# Antibody Fv designs against acetyltransferase Pat

The target is acetyltransferase Pat from Mariniblastus fucicola.

Target sequence: MGFGETELVTTRPEVTMDVKDYFVESTLRDGSPVILRAIRPTDKQALQTALQNLGSDSRYSRFFYPKRKLTDRELKFYTELDFERHVAIGVGLIEDDESLPIGIARYIVDDADPTRAEVAFTVADEFQSLGVGSLLLKHLSLLAVKSGVGKFAATTFAENEKMIRVFARSNRPMSCETADGMITVTIDLLTN

Starting Fv, with heavy (HC) and light (LC) chains each numbered sequentially: VH: EVQLQESGPSLVKPSQTLSLTCSVTGDRFTSGSLNWIRKFPGNKLEYMGYIDYNGTTNYNPSLESRISITRDTSKNQYYLQLNSVTTEDTATYFCARIDRFIYRIYWGQGTTLTVSS VL: QAVVTQESALTTSPGETVTLTCRSSTGAVTIDNDANWVQEKPDHLFTGLIGGTSIRQPGVPARFSGSLIGDKAALTITGAQTEDEAIYFCALWYNDLLVFGGGTKLTVL

Structure prediction before any mutation:
């Protein structure tokens, strides 16, 4: 006699949700309904579809998604996550019983500094003015902090300001470093 | 509102090819997949396969030698073809829109097809 | 080649809680199987209830909930109603192949 194993009951978005089970409802700046959820190994076909809809110029950092059809190795890399040191979430616009993928974000914890993670965002061009990047950053930051990460860093080409703008709009402490034609922007996740 | 309607013959003879159409209206996105599912007499459901927005197909291995799923994007119609039918292919056939990102299945209304001499 | 197994029939009464289960022949059911629960009522009326193990579809009454219990997926109806008399199918994803159980006929009263 005694308590058996507790079965997971996932209802609405709550702060206690495990990373791999992350599934939350939200809205864009214009009120459009969206779902954010963790990317899982079984999402290989869904990821392929999402990247066709996102376009090649939607990449914000060095963890680039090729526009072309992904190879099996690439699909494995982008979907077979440990949900600890490599985490990804997707965001989809919802209409009735359909979704449209509009963005993806991931972080990878630095080998040398486990409190720091490199982050990458891909946001569909048509939705970049509706706060998708900021929404992805918010939710990815919650997951990162839960896993002990205190800083996000993104490296991008100097002429590509999209990631810098997302970081700046977070109102978190931010620093920039320039090297070899690249800008690395870092934000602190632990200070308000 | 997405609407899915199956159509086609109600009777096909053994050894012939069954052909069914799924007409889709009211959809807002081009990114989904269209799936075929059939229900046999006696409550057994079988997933037959899909075609995605790129035209990529994936079939149940048990049907792979006989099945073809195609589409006409200009008509927003999807087609199921099953060759060399037998009486064991008698079933109610459904098309379904499945969105695995948000974990939803939206069913068509179904059409019953009998294979009989 | 996976087989999905459900109870063939269950009987309950209005107001009672009933749990339907869904077992995979390949091992424990996990969230990677994205368990689905579908209700069939007479005249081929199919309604999706639960997807992704526990995500209730819009318009589905709150008395329906999905979970993993031990090695199985489960559909729980808390406070069953006479209108819940139906056949309930479980479906599990194995990569790109969806596999249905044999269905559970739920009789209410």
């Amino acid at each position: 006699m005694g308590f058996g194993e507790t079965e997971l009951v996932t209802t609405r978005p709550e702060v206690t949700m495990d990373v791999k089970d992350y599934f939350v409802e939200s809205t864009l700046r214009d009120g459009s309904p969206v779902i954010l959820r963790a990317i899982r190994p079984t999402d290989k076909q869904a990821l392929q579809t999402a990247l066709q809809n996102l376009g090649s110029d939607s990449r914000y950092s060095r963890f680039f998604y090729p526009k072309r059809k992904l190879t099996d190795r690439e699909l494995k890399f982008y979907t077979e996550l440990d949900f600890e040191r490599h985490v990804a979430i997707g965001v989809g616009l919802i209409e009735d019983d359909e979704s449209l993928p509009i963005g993806i974000a991931r972080y990878i914890v630095d080998d040398a500094d486990p409190t720091r993670a490199e982050v990458a965002f891909t946001v569909a061009d048509e939705f970049q003015s509706l706060g998708v990047g900021s929404l992805l950053l918010k939710h990815l930051s919650l997951l990162a902090v839960k896993s002990g990460v205190g800083k996000f860093a993104a490296t991008t080409f100097a002429e590509n300001e999209k990631m810098i703008r997302v970081f700046a709009r977070s109102n978190r402490p931010m620093s920039c470093e320039t090297a070899d034609g690249m800008i690395t922007v870092t934000i602190d996740l632990l200070t308000n | 509102e997405v609407q899915l309607q199956e159509s086609g013959p109600s009777l096909v003879k053994p050894s012939q090819t069954l052909s069914l159409t799924c007409s889709v209206t009211g959809d807002r996105f081009t990114s989904g997949s269209l799936n075929w599912i059939r229900k046999f007499p006696g409550n057994k459901l079988e997933y037959m396969g899909y075609i995605d927005y790129n035209g990529t197909t994936n079939y149940n291995p048990s049907l792979e030698s006989r099945i073809s799923i195609t589409r006409d994007t200009s008509k927003n119609q999807y087609y199921l073809q099953l060759n060399s039918v037998t009486t064991e292919d008698t079933a109610t056939y459904f098309c379904a829109r499945i969105d695995r990102f948000i974990y939803r299945i939206y069913w068509g209304q179904g059409t019953t097809l009998t294979v009989s001499s | 080649q996976a087989v999905v197994t459900q109870e063939s029939a269950l009987t309950t009464s209005p107001g009672e809680t009933v749990t339907l289960t869904c077992r995979s022949s390949t091992g424990a059911v996990t969230i990677d199987n994205d368990a689905n629960w579908v209700q069939e009522k007479p005249d081929h009326l199919f309604t999706g209830l639960i997807g992704g193990t526990s995500i209730r579809q819009p318009g589905v009454p709150a008395r329906f909930s999905g979970s993993l219990i031990g090695d199985k997926a489960a559909l729980t109806i808390t406070g069953a109603q006479t209108e819940d008399e139906a056949i309930y199918f479980c479906a599990l994803w194995y990569n790109d192949l969806l596999v249905f159980g044999g269905g559970t006929k739920l009789t209410v009263l």

All structures and binding effects here are computed rather than measured, and may be mistaken.

## HC CDR3 and flanking loops

The first design combines HC R28S, HC Y103I and LC S54N, and gives a large loss of predicted affinity against the starting Fv, which serves as the reference. In the reference, HC R28 in CDR1 forms a salt bridge with target E95, while HC Y103 in CDR3 lies against target F23 and R37 and hydrogen-bonds to R40. LC S54 has no stable contact. The variant cannot be placed reliably on the target. Losing a charge pair and an aromatic hydrogen-bonding group could both be costly, but their effects cannot be separated.

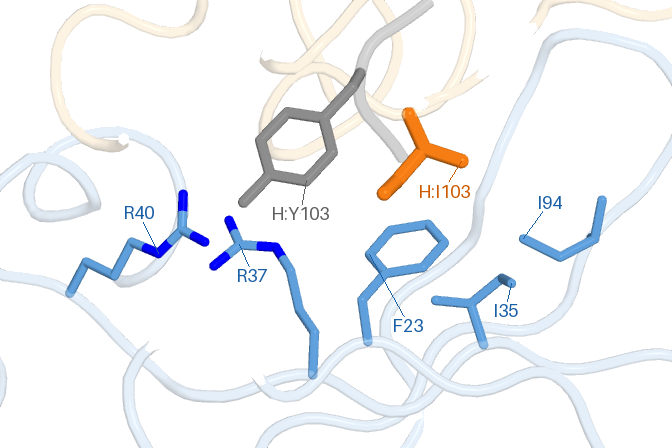
HC Y103I, laid onto the reference pose near target F23, I35, R37, R40 and I94, with the old side chain gray, the new one orange and target residues blue. Throughout, dashed lines are the polar contacts of just the one model drawn; the text goes by what most predictions agree on, which may be fewer bonds.

For HC R104N, modelled target affinity is far lower than that of the reference. This CDR3 arginine only grazes target D97, yet the asparagine variant has no dependable binding pose. So light a contact does not explain the size of the effect. A positive charge may be needed beside the acidic D96–D97 loop of the target, or the arginine may support the shape of CDR3.

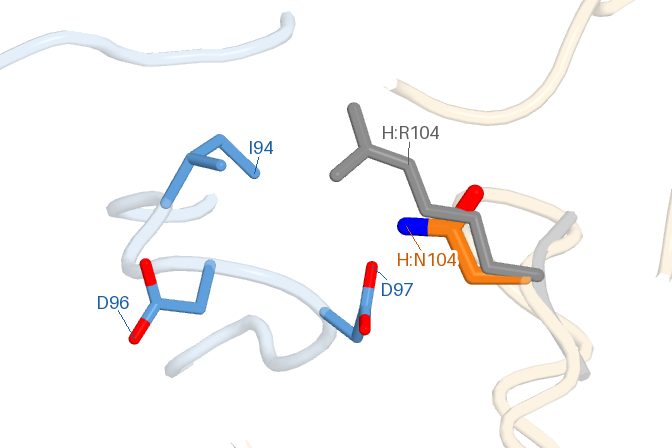
HC R104N, laid onto the reference pose near target I94, D96 and D97.

HC R100V registers as probably neutral for predicted affinity, and the reference is unchanged. The CDR3 arginine makes only marginal contact with target R37 and T42. Valine hydrogen-bonds to R37 through its backbone, an interaction that needs no particular side chain. Elsewhere, HC R28 gains a backbone hydrogen bond to target E98 and LC W93 meets T42, with no evident net benefit.

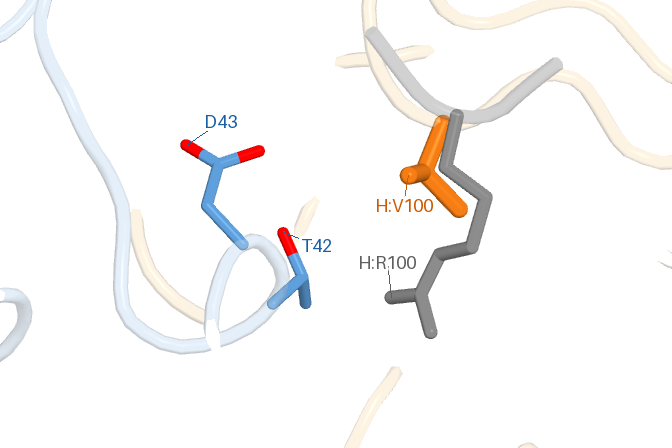
HC R100V beside target T42 and D43.

## The light-chain face

In terms of predicted binding, LC I55R is an improvement and becomes the reference. The isoleucine in CDR2 rests against target F23. Arginine preserves that contact and adds a hydrogen bond to the backbone of target D21, while HC R28 gains a backbone hydrogen bond to E98. Arginine plausibly suits this site because its long stem can cover an aromatic ring while its polar tip reaches a main-chain acceptor.

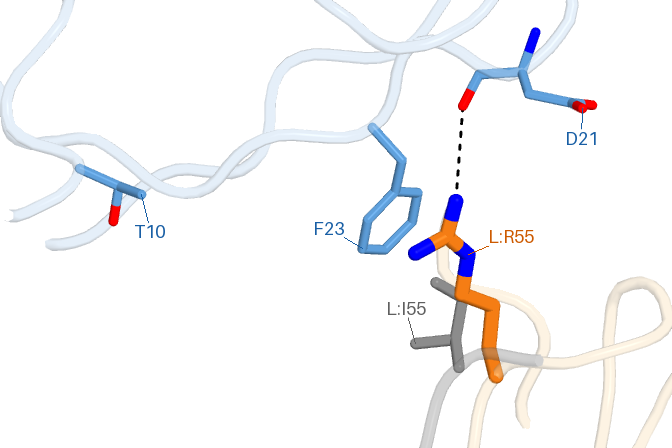
LC I55R with target T10, D21 and F23.

Together, HC D27S, LC I31L and LC D32S yield a gain in predicted affinity, and all three are carried forward. In HC CDR1, D27 sits close to the like-charged target E98. Serine replaces this repulsion with a hydrogen bond, and HC R97 now forms a salt bridge with the same glutamate. In LC CDR1, leucine at position 31 stays against target K20 and R40 but gives up the D21 contact and a backbone hydrogen bond to R40. LC S32 exchanges a salt bridge with target K20 for contact with P41.

HC R100 also gains a backbone hydrogen bond to target R37, whereas HC V2 and HC R28 lose some contacts around E95 and E98. Relief of charge repulsion is a reasonable explanation for the gain, although no mutation is tested alone here.

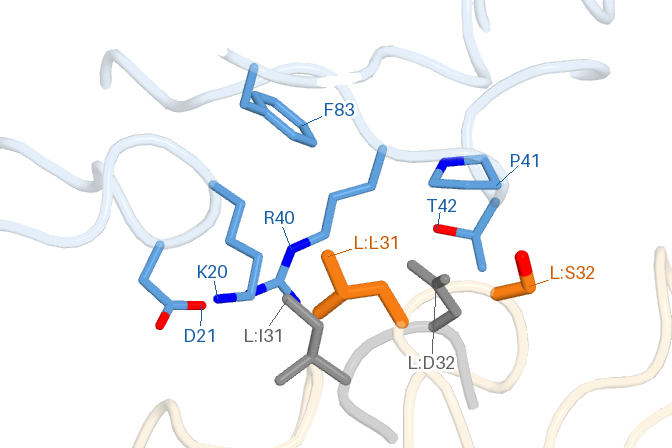
LC I31L and LC D32S with target K20, D21, R40, P41, T42 and F83.

With LC D34T, computed affinity is lower than in the reference. The CDR1 aspartate only brushes target T42 in the current model, although it pairs with R40 in the starting complex. Threonine makes little contact with R40, and LC L31 loses its hold on that arginine. A new hydrogen bond from HC N54 to target Q52 does not compensate. The result suggests that negative charge near R40 is useful even when a model shows no direct salt bridge.

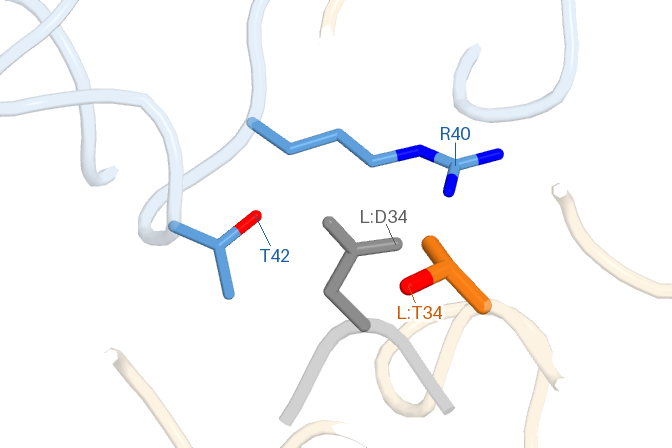
LC D34T with target R40 and T42.

## HC CDR3 on the target strands

HC D99N shows a likely loss of affinity in the predictions. The aspartate hydrogen-bonds to both the backbone and the side chain of target S99, whereas asparagine retains only the side-chain bond. Nearby, HC F101 loses contact with target I35 and G92, and HC I102 with I94. A carboxylate accepts hydrogen bonds at both oxygens, and this may anchor the loop so that its hydrophobic residues seat properly.

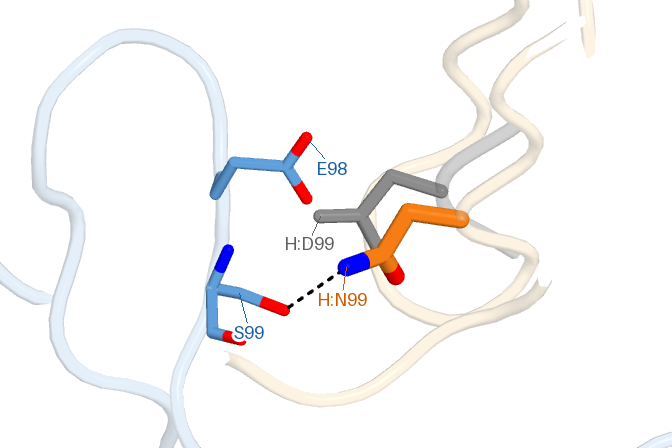
HC D99N with target E98 and S99.

For modelled binding, the combination of HC S27N, HC S31Y and HC F101T is a step backward from the reference. HC N27 loses the hydrogen bond to target E98 and only skims D96. HC Y31 trades a hydrogen bond to the target S99 backbone for contact with L100. HC T101 keeps its backbone hydrogen bond to R37 but loses the phenyl ring's packing across target I35, R37, G90, V91 and G92. Glycines leave a strand surface open to a large flat side chain, which threonine is probably too small to replace. The CDR1 mutations may share in the loss.

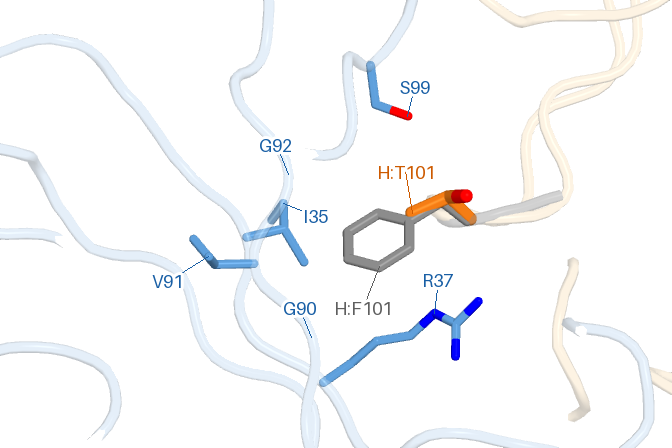
HC F101T with target I35, R37, G90, V91, G92 and S99.

HC R100K produces a predicted affinity gain, and this design becomes the reference. Lysine makes the same backbone hydrogen bond to target R37 as arginine. The differences lie elsewhere: HC V2 and HC F29 recover contact with target E98, and HC R28 with E95. Local contacts do not explain the gain, and the neutral result with valine in an earlier background gives no sign that positive charge is required here.

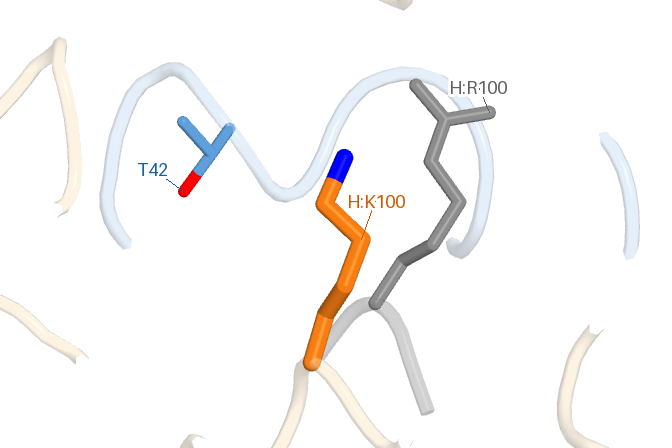
HC R100K beside target T42.

## The surface around target R40

The HC Y103M design has lower predicted affinity than the reference. Tyrosine lies against target F23, R37 and R40 and hydrogen-bonds to R40. Methionine still touches both arginines but loses F23 and the hydrogen bond, and LC L31 also loses contact with R40. The site appears to favor an aromatic ring with a polar tip over a purely aliphatic group, consistent with the earlier design containing HC Y103I.

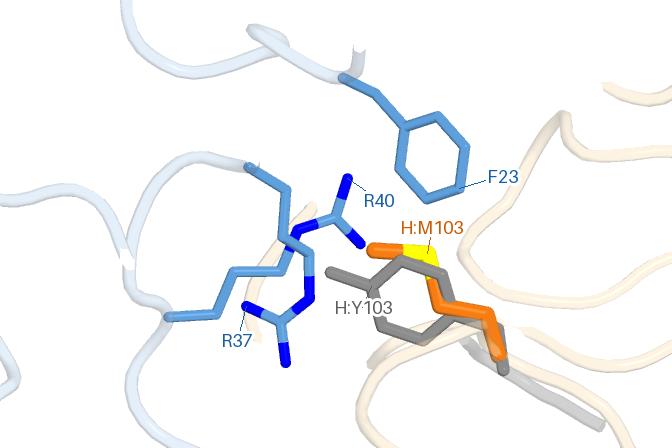
HC Y103M with target F23, R37 and R40.

The model indicates a large affinity loss for LC G52T. This CDR2 glycine hydrogen-bonds to target R40 through its backbone. Threonine also bonds to R40, but HC Y103 loses its own hydrogen bond to that residue, and HC I102 loses contact with target I35 and S99. New contacts from HC R28 to target E98 and from HC S31 to P101 do not make up the difference. A branched side chain probably crowds the space around R40 and disturbs the neighboring HC CDR3.

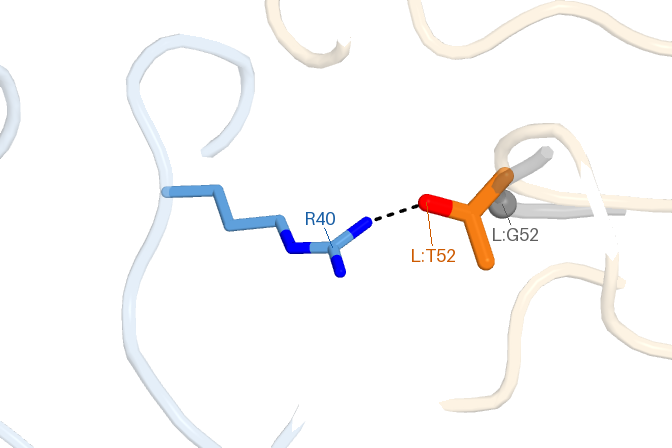
LC G52T beside target R40.

## CDR1 loops and HC CDR3

In predicted binding, the design carrying HC R28E, HC D99N and LC L31P falls far behind the reference. Charge reversal at HC position 28 removes the salt bridge with target E95 and leaves no stable contact. HC N99 again lacks the hydrogen bond to the target S99 backbone. LC P31 touches only K20, whereas leucine also reaches D21 and R40. HC S27 loses its bond to target E98, and HC F29 and HC F101 lose contact with S99. HC D99N is unfavorable alone, so the other mutations may deepen the loss, in unknown proportions.

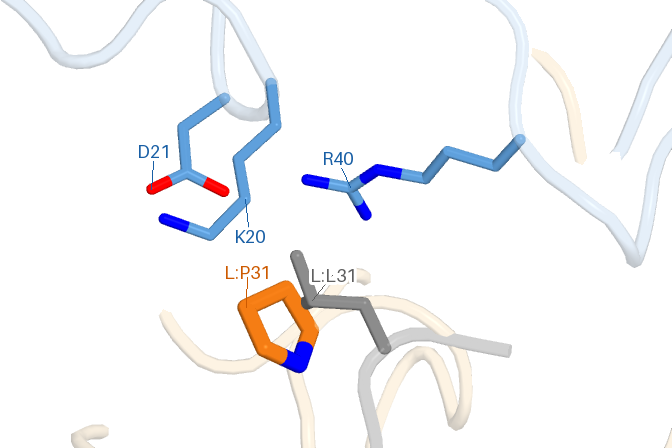
LC L31P with target K20, D21 and R40.

LC S32D, which restores the starting residue, gives predicted affinity on a par with the reference and is not retained. Both side chains rest against target P41, and the original salt bridge with K20 does not return. HC K100 gains contact with target T42, while HC Y103, LC L31 and LC G52 each lose an interaction with R40. The position seems tolerant, which suggests that LC D32S is not the main source of the earlier three-mutation gain.

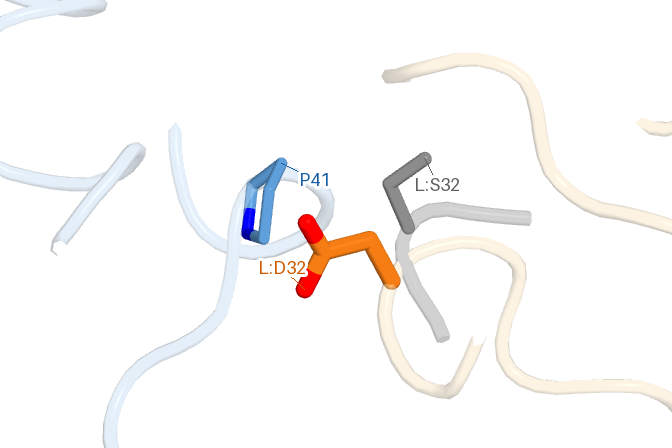
LC S32D beside target P41.

## HC CDR2 and CDR3

With HC N54Y, HC F101E and HC Y106R, computed affinity is much lower than in the reference. Before mutation, HC N54 in CDR2 touches target T49 and hydrogen-bonds to N53 on a helix. HC F101 covers the strand surface, now extending to target S99 and P101, and HC Y106 lies against D97 and hydrogen-bonds to its backbone. No reliable pose emerges for the variant. Burying a carboxylate in the largely nonpolar phenylalanine site is a plausible cause, but the other mutations cannot be excluded.

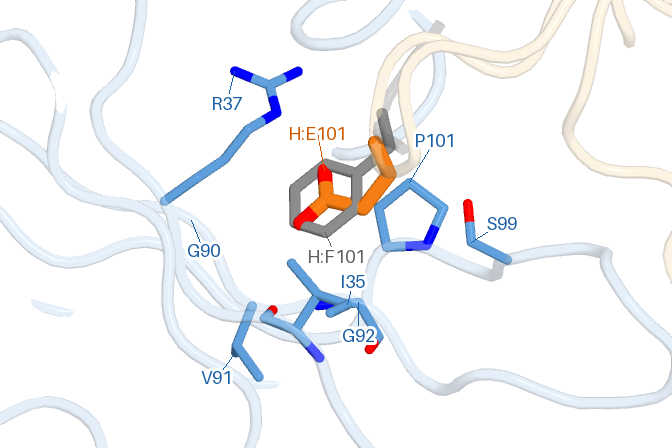
HC F101E with target I35, R37, G90, V91, G92, S99 and P101.

HC Y53R appears to leave predicted affinity about unchanged, and the reference stands. The CDR2 tyrosine contacts target T49 and hydrogen-bonds to N53, whereas arginine only grazes N53 and L100. That these interactions can go at little cost suggests that this position contributes modestly.

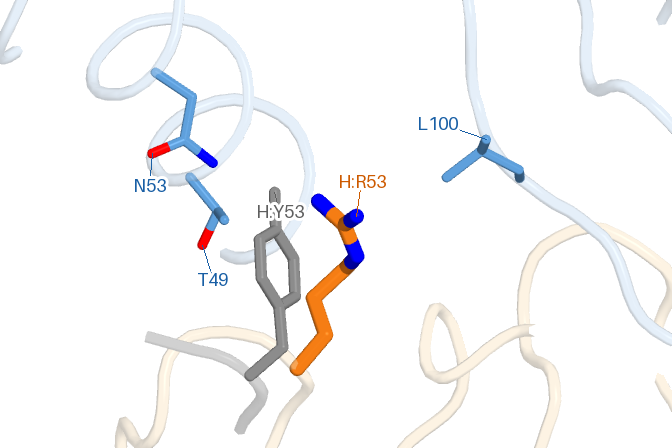
HC Y53R with target T49, N53 and L100.

## The resulting interface

The best design carries HC D27S, HC R100K, LC I31L, LC D32S and LC I55R. Its predicted binding is far better than that of the starting Fv, and its interface is modelled with confidence.

Final sequence: VH: EVQLQESGPSLVKPSQTLSLTCSVTGSRFTSGSLNWIRKFPGNKLEYMGYIDYNGTTNYNPSLESRISITRDTSKNQYYLQLNSVTTEDTATYFCARIDKFIYRIYWGQGTTLTVSS VL: QAVVTQESALTTSPGETVTLTCRSSTGAVTLSNDANWVQEKPDHLFTGLIGGTSRRQPGVPARFSGSLIGDKAALTITGAQTEDEAIYFCALWYNDLLVFGGGTKLTVL

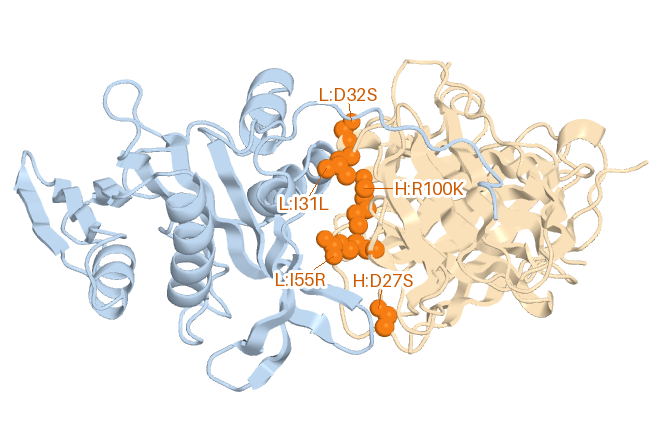
The final complex, with the target pale blue, the Fv pale orange and side chains that differ from the start as orange spheres.

The predictions favor an interface centered on HC CDR3. Aspartate at HC 99 engages target S99, and tyrosine at HC 103 bridges F23, R37 and R40. Bulky hydrophobic residues at HC 101 and 102 cover the strands around target I35 and G90–I94, although HC 101 is varied only in combinations and HC 102 not at all.

Along the acidic E95–E98 stretch of the target, the models favor positive or neutral polar partners. Arginine at HC 104, which pairs with D97 in the final complex, has the clearest support. Arginines at HC 28 and 97 and serine at HC 27 fit the same pattern. On the light chain, the preferred residues are aspartate at LC 34 and glycine at LC 52 beside target R40, and arginine at LC 55 spanning F23 and the D21 backbone. Lysine is favored at HC 100 for unclear reasons, while LC 32 and HC 53 tolerate the substitutions tried.

The predictions argue against placing acidic residues beside target E95 or E98, adding bulk at LC 52, replacing the aromatics of HC CDR3, and removing the charges at HC 99, HC 104 or LC 34, even where their direct contacts look slight.